The target is the flagellar protein FlgN from Nocardioides, or possibly one domain of it: MHRVTEGVDVEGLSRVLWRERELLDALLYRVELEQLVLMSGSARWLARVSQDVEAVLTTLGETELLRAVVADEIGTAVGLAASPTLRALAERSDEPWATILAEHRDALLALTRTIAERADANRALIAAGHRATRATLLAATTGAAALADLQVQEAAYGSALGTSARVVRTSLGDFLR

The starting design is a minibinder of 79 residues: SKAELRRIERKIRVLEKELRELKRRKRSVKRELKRAKGVDPKGRETKEKEEKLENTKDHIEVLKAALRILRKKRRKVLR

Here is the predicted structure of the unmutated complex.
């Protein structure tokens, strides 16, 4: 397939998919760091690692939008309906691109499955820490400084819980079917 | 339709933000490459930074192409 659709082609899609794999690797690393922080029982670093996870999620979302635009354009050029799957695009591609896209699909599936598993484990730990902190706050009769520390800790767990819910993504799953 | 126009404009804003971020990354990689060349112009780090710069440039070009596609779609909807 020559460059027929506004300067996007399968090679361009492959470059975007490599970037997406790089971002998923970065996400996995940070989710694993988050697990170590949670297992330490210290809320001190939780807010920071949660911010790092959120930053990667934001960049990943932007790259996934780019991928969707590029994939739709290529799919149209080869007669596919909107929102084509990576499998469908590979089936319509000449070699070596059919093989390259299939390899991307396998790698993306493995990464997203591992990330989802780790994120689910972390969400359980975050929810438990959040409940424990709130229970302590409700029972608290300690001094103002100790109460303020607990409120900061509660906020860190609450924020991390919101971030962890974003880690599980359904839009990439549809693309990878 | 108004809903379709808003969706296209949101996509354009997101990709424009990503383009600015990639341009900053390109400048950072250029500085890293200059430093690496100063140490060993034929070294492994220099070759790695050269590849990283080329990949960043290529990604920027794909992004610019996607923006052209979206802007063309926006013009059609406005008609």
């Amino acid at each position: 397939m020559h460059r027929v659709t506004e300067g996007v082609d399968v090679e361009g899609l492959s470059r975007v998919l490599w970037r997406e794999r790089e971002l998923l690797d970065a996400l996995l690393y940070r989710v694993e760091l988050e697990q170590l922080v949670l297992m330490s029982g210290s809320a001190r670093w939780l807010a920071r690692v949660s911010q790092d996870v959120e930053a990667v999620l934001t960049t990943l979302g932007e790259t996934e939008l780019l991928r969707a635009v590029v994939a739709d354009e290529i799919g149209t050029a080869v007669g596919l309906a909107a929102s084509p799957t990576l499998r469908a695009l590979a089936e319509r591609s000449d070699e070596p691109w059919a093989t390259i896209l299939a390899e991307h699909r396998d790698a993306l599936l493995a990464l997203t499955r591992t990330i989802a598993e780790r994120a689910d484990a972390n969400r359980a730990l975050i929810a438990a820490g959040h409940r424990a902190t709130r229970a302590t706050l409700l029972a608290a009769t300690t001094g103002a400084a100790a109460l303020a520390d607990l409120q900061v800790q509660e906020a860190a767990y609450g924020s991390a819980l919101g971030t962890s819910a974003r880690v599980v993504r359904t839009s990439l799953g549809d693309f990878l079917r | 339709s108004k809903a379709e126009l808003r969706r296209i404009e949101r996509k354009i804003r997101v990709l424009e933000k990503e383009l600015r971020e990639l341009k900053r990354r390109k400048r950072s990689v250029k500085r890293e490459l200059k430093r690496a060349k100063g140490v060993d112009p034929k070294g492994r780090e220099t070759k790695e930074k050269e590849e990283k710069l080329e990949n960043t440039k290529d990604h920027i070009e794909v992004l610019k192409a996607a923006l052209r596609i979206l802007r063309k779609k926006r013009r059609k909807v406005l008609r």

The site on FlgN is mostly helical. One stretch carries Gly12, Arg15, Val16, Arg19 and Glu22. Another presents the polar Glu62 and Thr63, then a hydrophobic patch of Leu65, Leu66 and Val69, and then Glu73. A loop adds Glu6, Gly7 and Val8. The binder meets this surface with two helices.

Every structure and outcome here is computed, so a change in binding is a prediction rather than a measurement. Each design makes one mutation in the reference, meaning the best binder so far, and is compared with it.

The first design is Ala65Val, in the binder's second helix, where the alanine just grazes the target loop at Glu6, Gly7 and Val8. Predicted affinity decreases sharply. The variant has no reliable placement on the target. Valine adds two methyl groups close to the backbone, and there may be no room for them beside the loop.

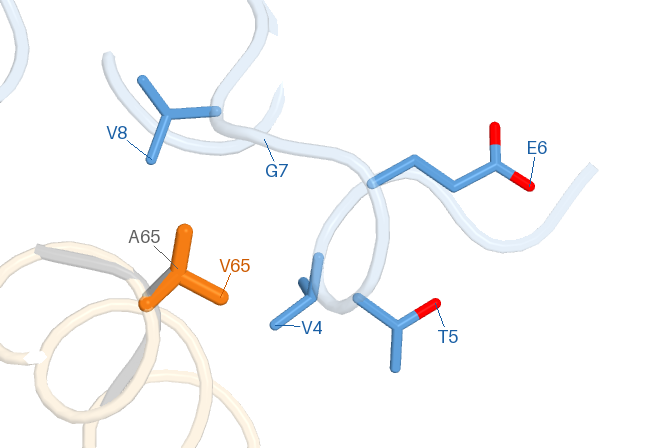
Ala65Val beside target residues Val4 to Val8, with the old side chain in gray, the new one in orange and the target's residues in blue. In every panel, a dashed line is a polar contact in that particular model; the discussion ignores those that don't recur across predictions.

One turn along the same helix comes Ile69Arg. The isoleucine rests against the target's Val8 and Glu73. The result is a large decrease in predicted affinity, and the bound arrangement becomes uncertain. Arginine could in principle pair with Glu73, but compact hydrophobic packing against Val8 seems to be worth more.

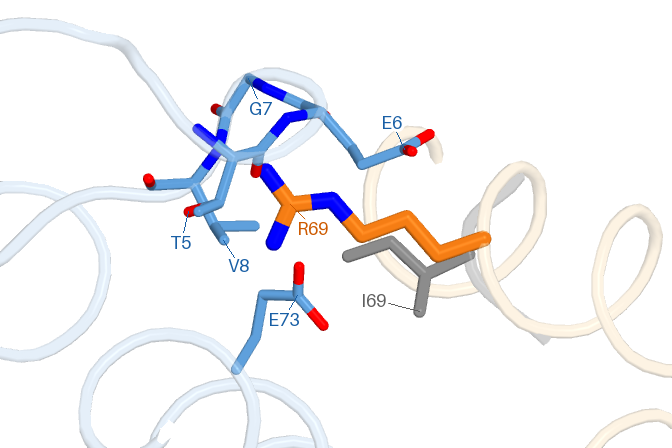
Ile69Arg, laid onto the reference's pose, near target Val8 and Glu73.

Lys11Val alters the binder's first helix, at a lysine that lies against the target's Leu65. Predicted affinity decreases steeply, so the starting design remains the reference. No convincing complex emerges, leaving no new contacts to explain the loss. Perhaps a branched, wholly nonpolar side chain sits badly here, even beside a leucine.

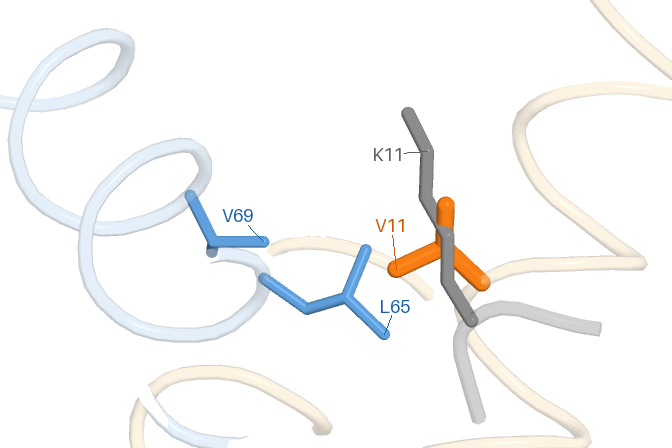
Lys11Val with target Leu65 and Val69.

Leu22Met, also in the first helix, replaces a leucine that has no lasting contact with the target. Predicted affinity increases greatly, and this design becomes the reference. The methionine only brushes the target's Arg19. Elsewhere, binder Val62 now meets target Leu66, and binder Lys73 forms a salt bridge with target Glu73. A flexible, unbranched side chain may let the helices settle better, since the light touch on Arg19 hardly explains so large a gain.

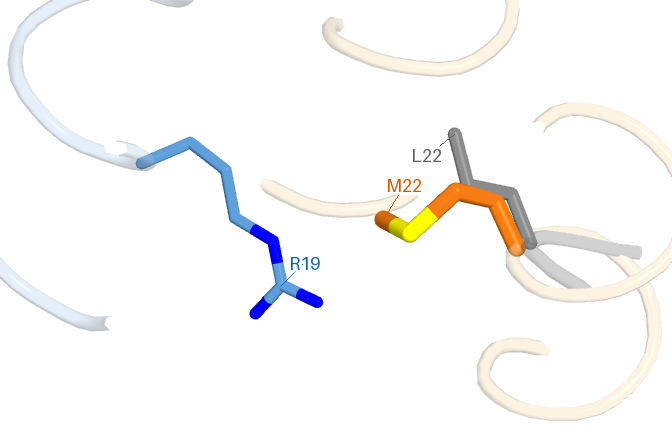
Leu22Met next to target Arg19.

With Met22 in place, the next mutation is Glu18His. This first-helix glutamate presses against the target's Glu62 and hydrogen bonds to its Thr63. Predicted affinity increases, and His18 joins Met22 in the reference. The histidine keeps the packing on Glu62 and hydrogen bonds to it instead of Thr63. The likely benefit is that an acid crowded against another acid gives way to a mostly neutral hydrogen bond donor.

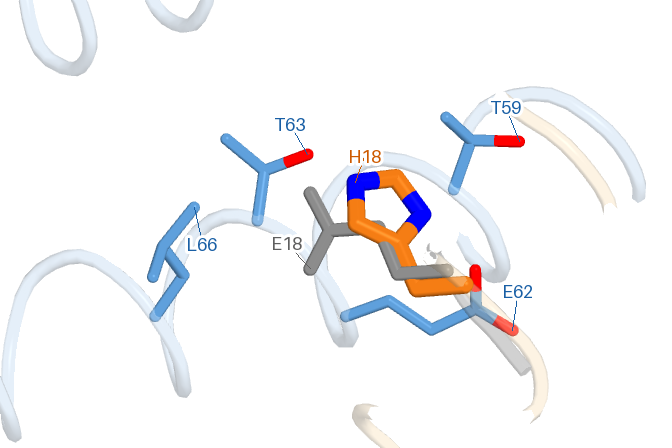
Glu18His among target Thr59, Glu62, Thr63 and Leu66.

Farther along the first helix, Arg25Trp swaps out an arginine that sits near another positive charge, the target's Arg19. Predicted affinity is essentially unchanged, and the reference keeps its arginine. The tryptophan makes only glancing contact with Arg19. Repulsion between two mobile side chains probably costs little here, and the large ring finds little to lie against.

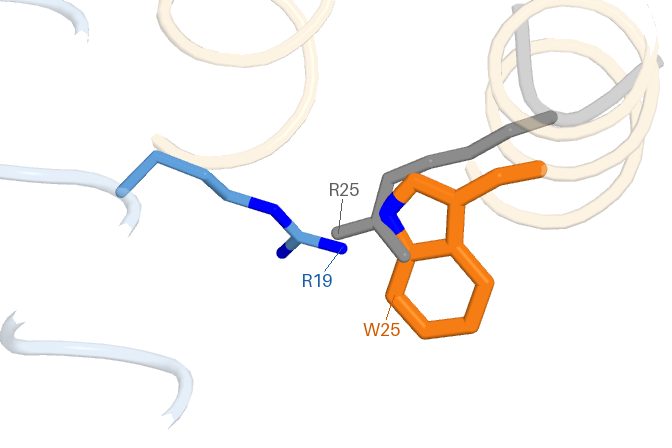
Arg25Trp alongside target Arg19.

Leu70Phe puts an aromatic ring in the second helix, where the leucine packs against the target's Val69. There is a large decrease in predicted affinity. The binder can no longer be placed with confidence. Both side chains are hydrophobic, so the trouble is plausibly the size and shape of the rigid ring.

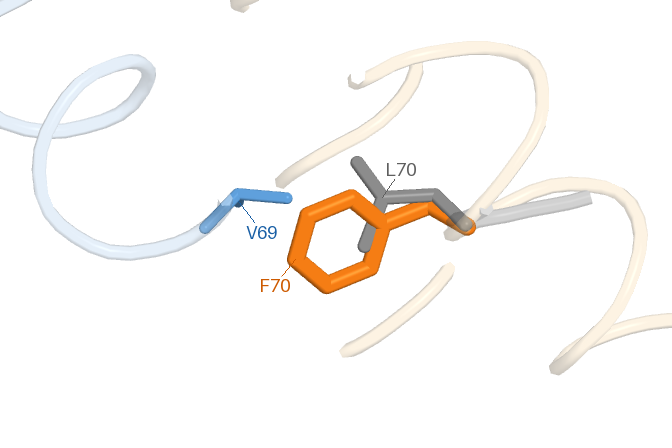
Leu70Phe, superimposed on the reference's pose, with target Val69.

Asp58His changes a second-helix aspartate that both leans on the target's Arg15 and forms a salt bridge with it. Predicted affinity decreases by a wide margin. The histidine still touches Arg15, but the salt bridge is gone. In this reference, at least, contact alone seems a poor substitute for an opposite charge.

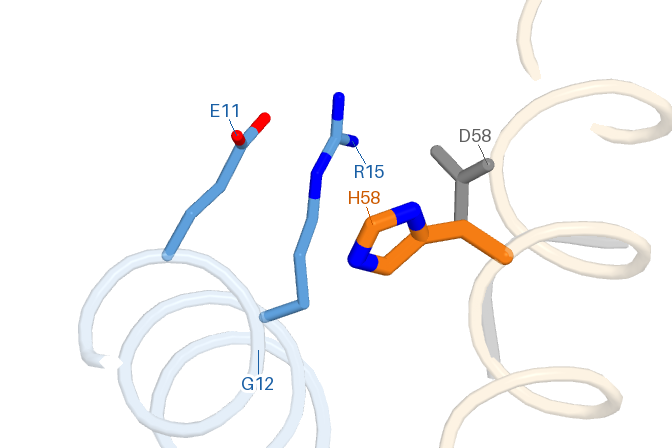
Asp58His near target Glu11, Gly12 and Arg15.

In the first helix, Lys17Ala trims a lysine whose amino group pairs with the target's Glu62. Predicted affinity decreases heavily. Alanine makes no persistent contact with the target, which points to the lost salt bridge as the cause. Together with Glu18His, this suggests that Glu62 is best met by positive charges and hydrogen bond donors.

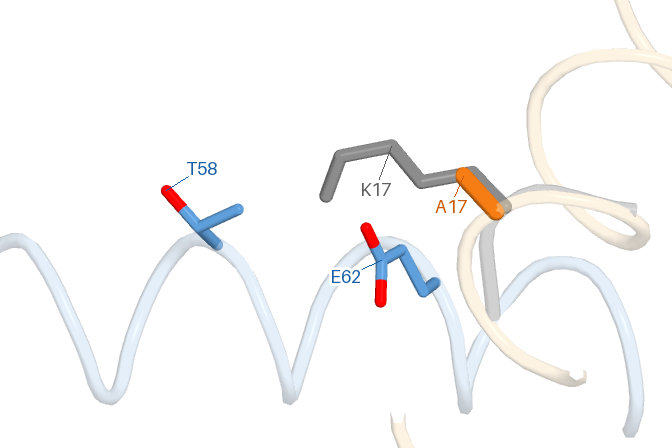
Lys17Ala with target Thr58 and Glu62.

Lys11Asp returns to the lysine lying against target Leu65 and reverses its charge. Predicted affinity holds about level, and the mutation is not carried forward. Aspartate keeps the contact with Leu65, so neither a positive charge nor a long side chain appears necessary. Valine's branching or lack of polarity may have been the earlier problem, though it was tested in a different reference, without Met22 and His18.

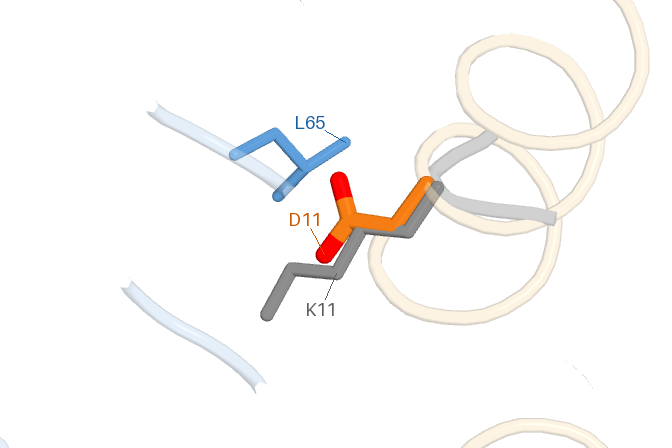
Lys11Asp beside target Leu65.

With Leu70Tyr, the binder leucine that meets target Val69 becomes a ring bearing a hydroxyl group. Predicted affinity decreases sharply, and no dependable binding geometry is found. Tyrosine presumably shares phenylalanine's difficulty in fitting, and its ability to hydrogen bond brings no apparent rescue.

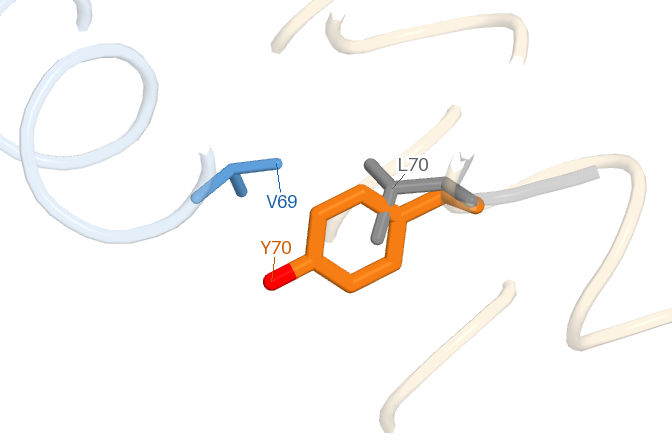
Leu70Tyr, overlaid on the reference's pose, next to target Val69.

Leu70Ala instead shrinks that leucine, leaving only a methyl group opposite the target's Val69. This too brings a large decrease in predicted affinity. The complex is again poorly defined. Alanine is probably too short to supply the packing, while the rings are too bulky or the wrong shape. Of the side chains tried, only leucine suits this position.

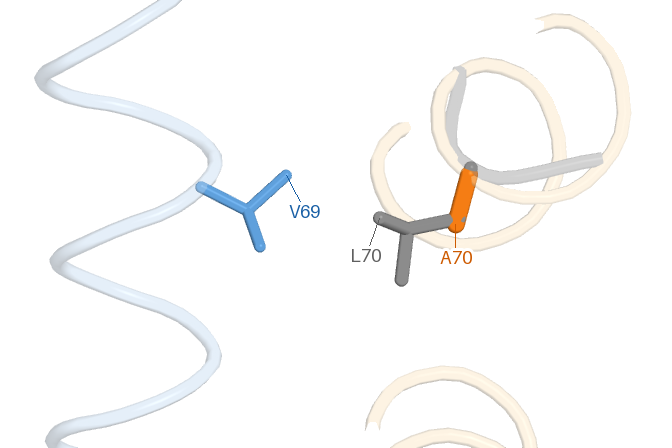
Leu70Ala, laid onto the reference's pose, opposite target Val69.

Val14Glu acts on the first helix, where the valine nestles against the target's Glu62 and Leu65. Predicted affinity decreases greatly. The binder has no clear seat on the target, and two effects could contribute: Leu65 loses a hydrophobic partner, and Glu62 gains a neighbor of its own charge.

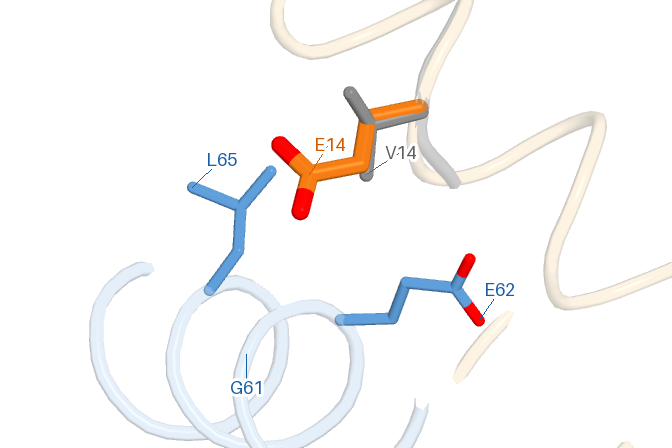
Val14Glu, set onto the reference's pose, with target Gly61, Glu62 and Leu65.

Arg79Ala shortens the binder's C-terminal residue, which lies in a loop and has no regular partner on the target. Predicted affinity stays about the same, and the reference stands. Alanine finds no partner either, so this end of the chain seems to contribute little to the interface.

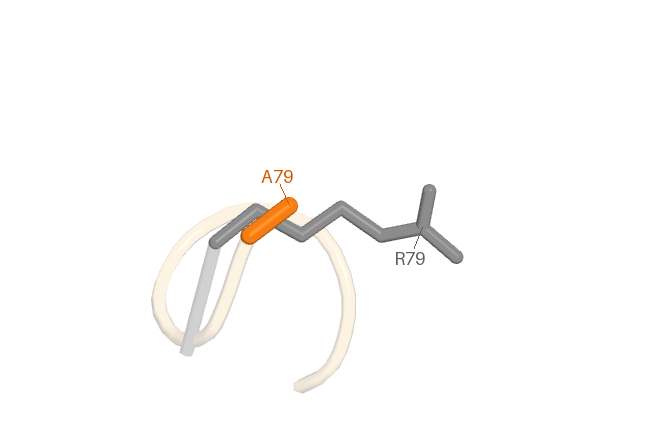
Arg79Ala, with no target residue near enough to be drawn.

Glu61Asp removes one methylene group from a second-helix glutamate that makes no sustained contact with FlgN. There is no appreciable change in predicted affinity, so the glutamate stays. Aspartate keeps the charge and likewise remains out of the interface, which probably accounts for the tolerance.

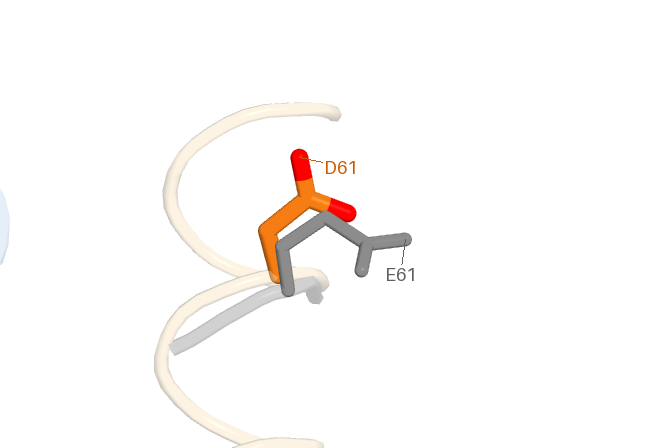
Glu61Asp, with no target residue within drawing range.

His18Tyr revisits the first-helix histidine that packs against and hydrogen bonds to target Glu62. Predicted affinity remains much as it was, and His18 is retained. The tyrosine lies against the target's Glu62 and Thr63 and hydrogen bonds to its Arg19 and Thr63, while binder His59 gains contact with target Val16. These additions may simply offset the lost hydrogen bond to Glu62. Either polar ring avoids the original pairing of two acids, and a longer list of contacts need not mean tighter predicted binding.

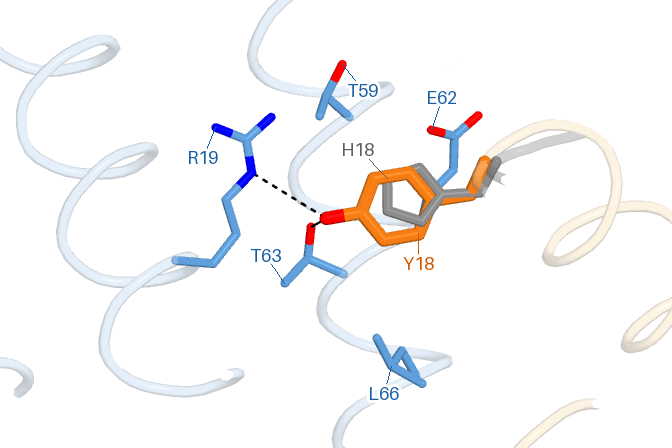
His18Tyr among target Arg19, Thr59, Glu62, Thr63 and Leu66.

His59Tyr makes the same substitution in the second helix, where the histidine sits against the target's Arg19 and Leu66. Here predicted affinity increases, and Tyr59 enters the reference alongside Met22 and His18. The tyrosine keeps those contacts, extends to target Arg15 and Val16, and hydrogen bonds to target Thr63. The longer ring and its hydroxyl appear to span the site's two helical stretches more fully. Nearby, binder Asn55 comes to rest on Arg15, while binder Asp58 loses its salt bridge to it. That bridge is evidently dispensable in this setting, so its loss may not be the whole explanation for Asp58His.

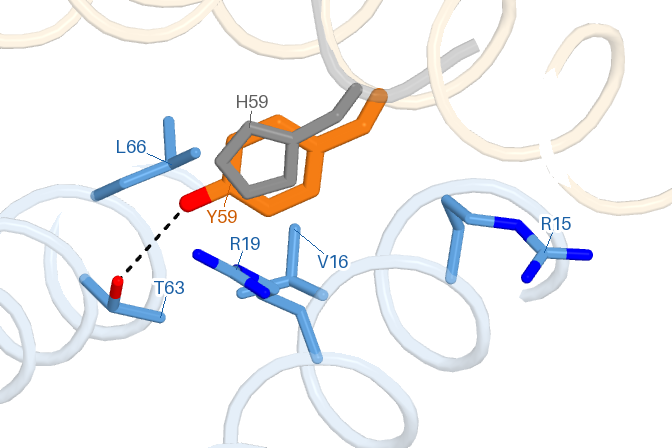
His59Tyr with target Arg15, Val16, Arg19, Thr63 and Leu66.

Asn55Ser shortens that second-helix asparagine, which in the new reference both touches and hydrogen bonds to target Arg15. Predicted affinity is about unchanged, and the asparagine is kept. Serine preserves the contact without the hydrogen bond. That bond probably adds little, perhaps because water can satisfy the arginine just as well.

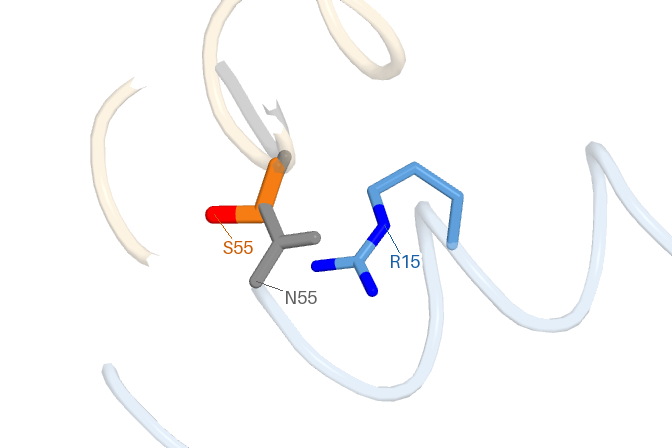
Asn55Ser beside target Arg15.

The best design of the series carries Glu18His, Leu22Met and His59Tyr. Its interface is modelled with confidence, and its predicted affinity is far above that of the start: SKAELRRIERKIRVLEKHLREMKRRKRSVKRELKRAKGVDPKGRETKEKEEKLENTKDYIEVLKAALRILRKKRRKVLR

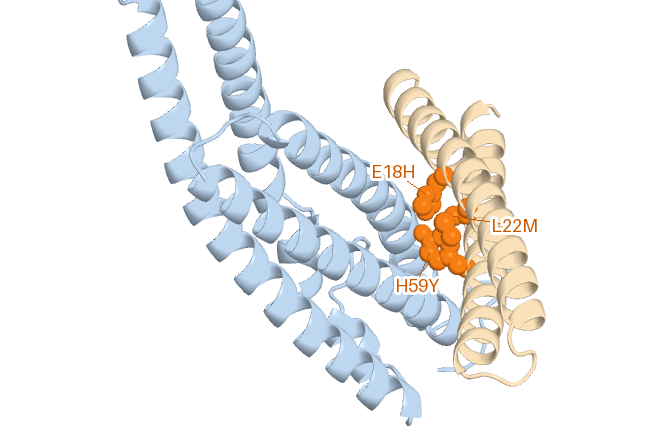
The whole final complex, with the target in pale blue, the binder in pale orange and the side chains that differ from the start as orange spheres.

For this face of FlgN, the predictions favor closely fitted aliphatic side chains over the hydrophobic patch. The binder's Val14, Leu15 and Leu63 cover target Leu65 and Leu66, its Ala66 and Leu70 meet target Val69, and its Ile69 reaches target Val8. Size seems to matter as much as hydrophobicity: binder position 70 prefers leucine to either a ring or alanine, and position 65 prefers alanine to valine. At binder position 22, methionine is strongly favored over leucine, although its own contact does not show why.

Around that patch, the predictions favor partners for the target's polar groups. Target Glu62 is well served by a lysine at binder position 17 and a histidine or tyrosine at 18. A tyrosine at binder position 59 combines broad packing with a hydrogen bond to target Thr63, and aspartate at 58 is preferred to histidine beside target Arg15. Binder positions 25, 55, 61 and 79 tolerate the substitutions tried, while 11 accepts aspartate but fares badly with valine. The changes to avoid are putting charge in place of the binder's packed Val14 or Ile69, resizing its Ala65 or Leu70, and giving target Glu62 an acidic neighbor at position 14 or 18 or taking away its lysine partner.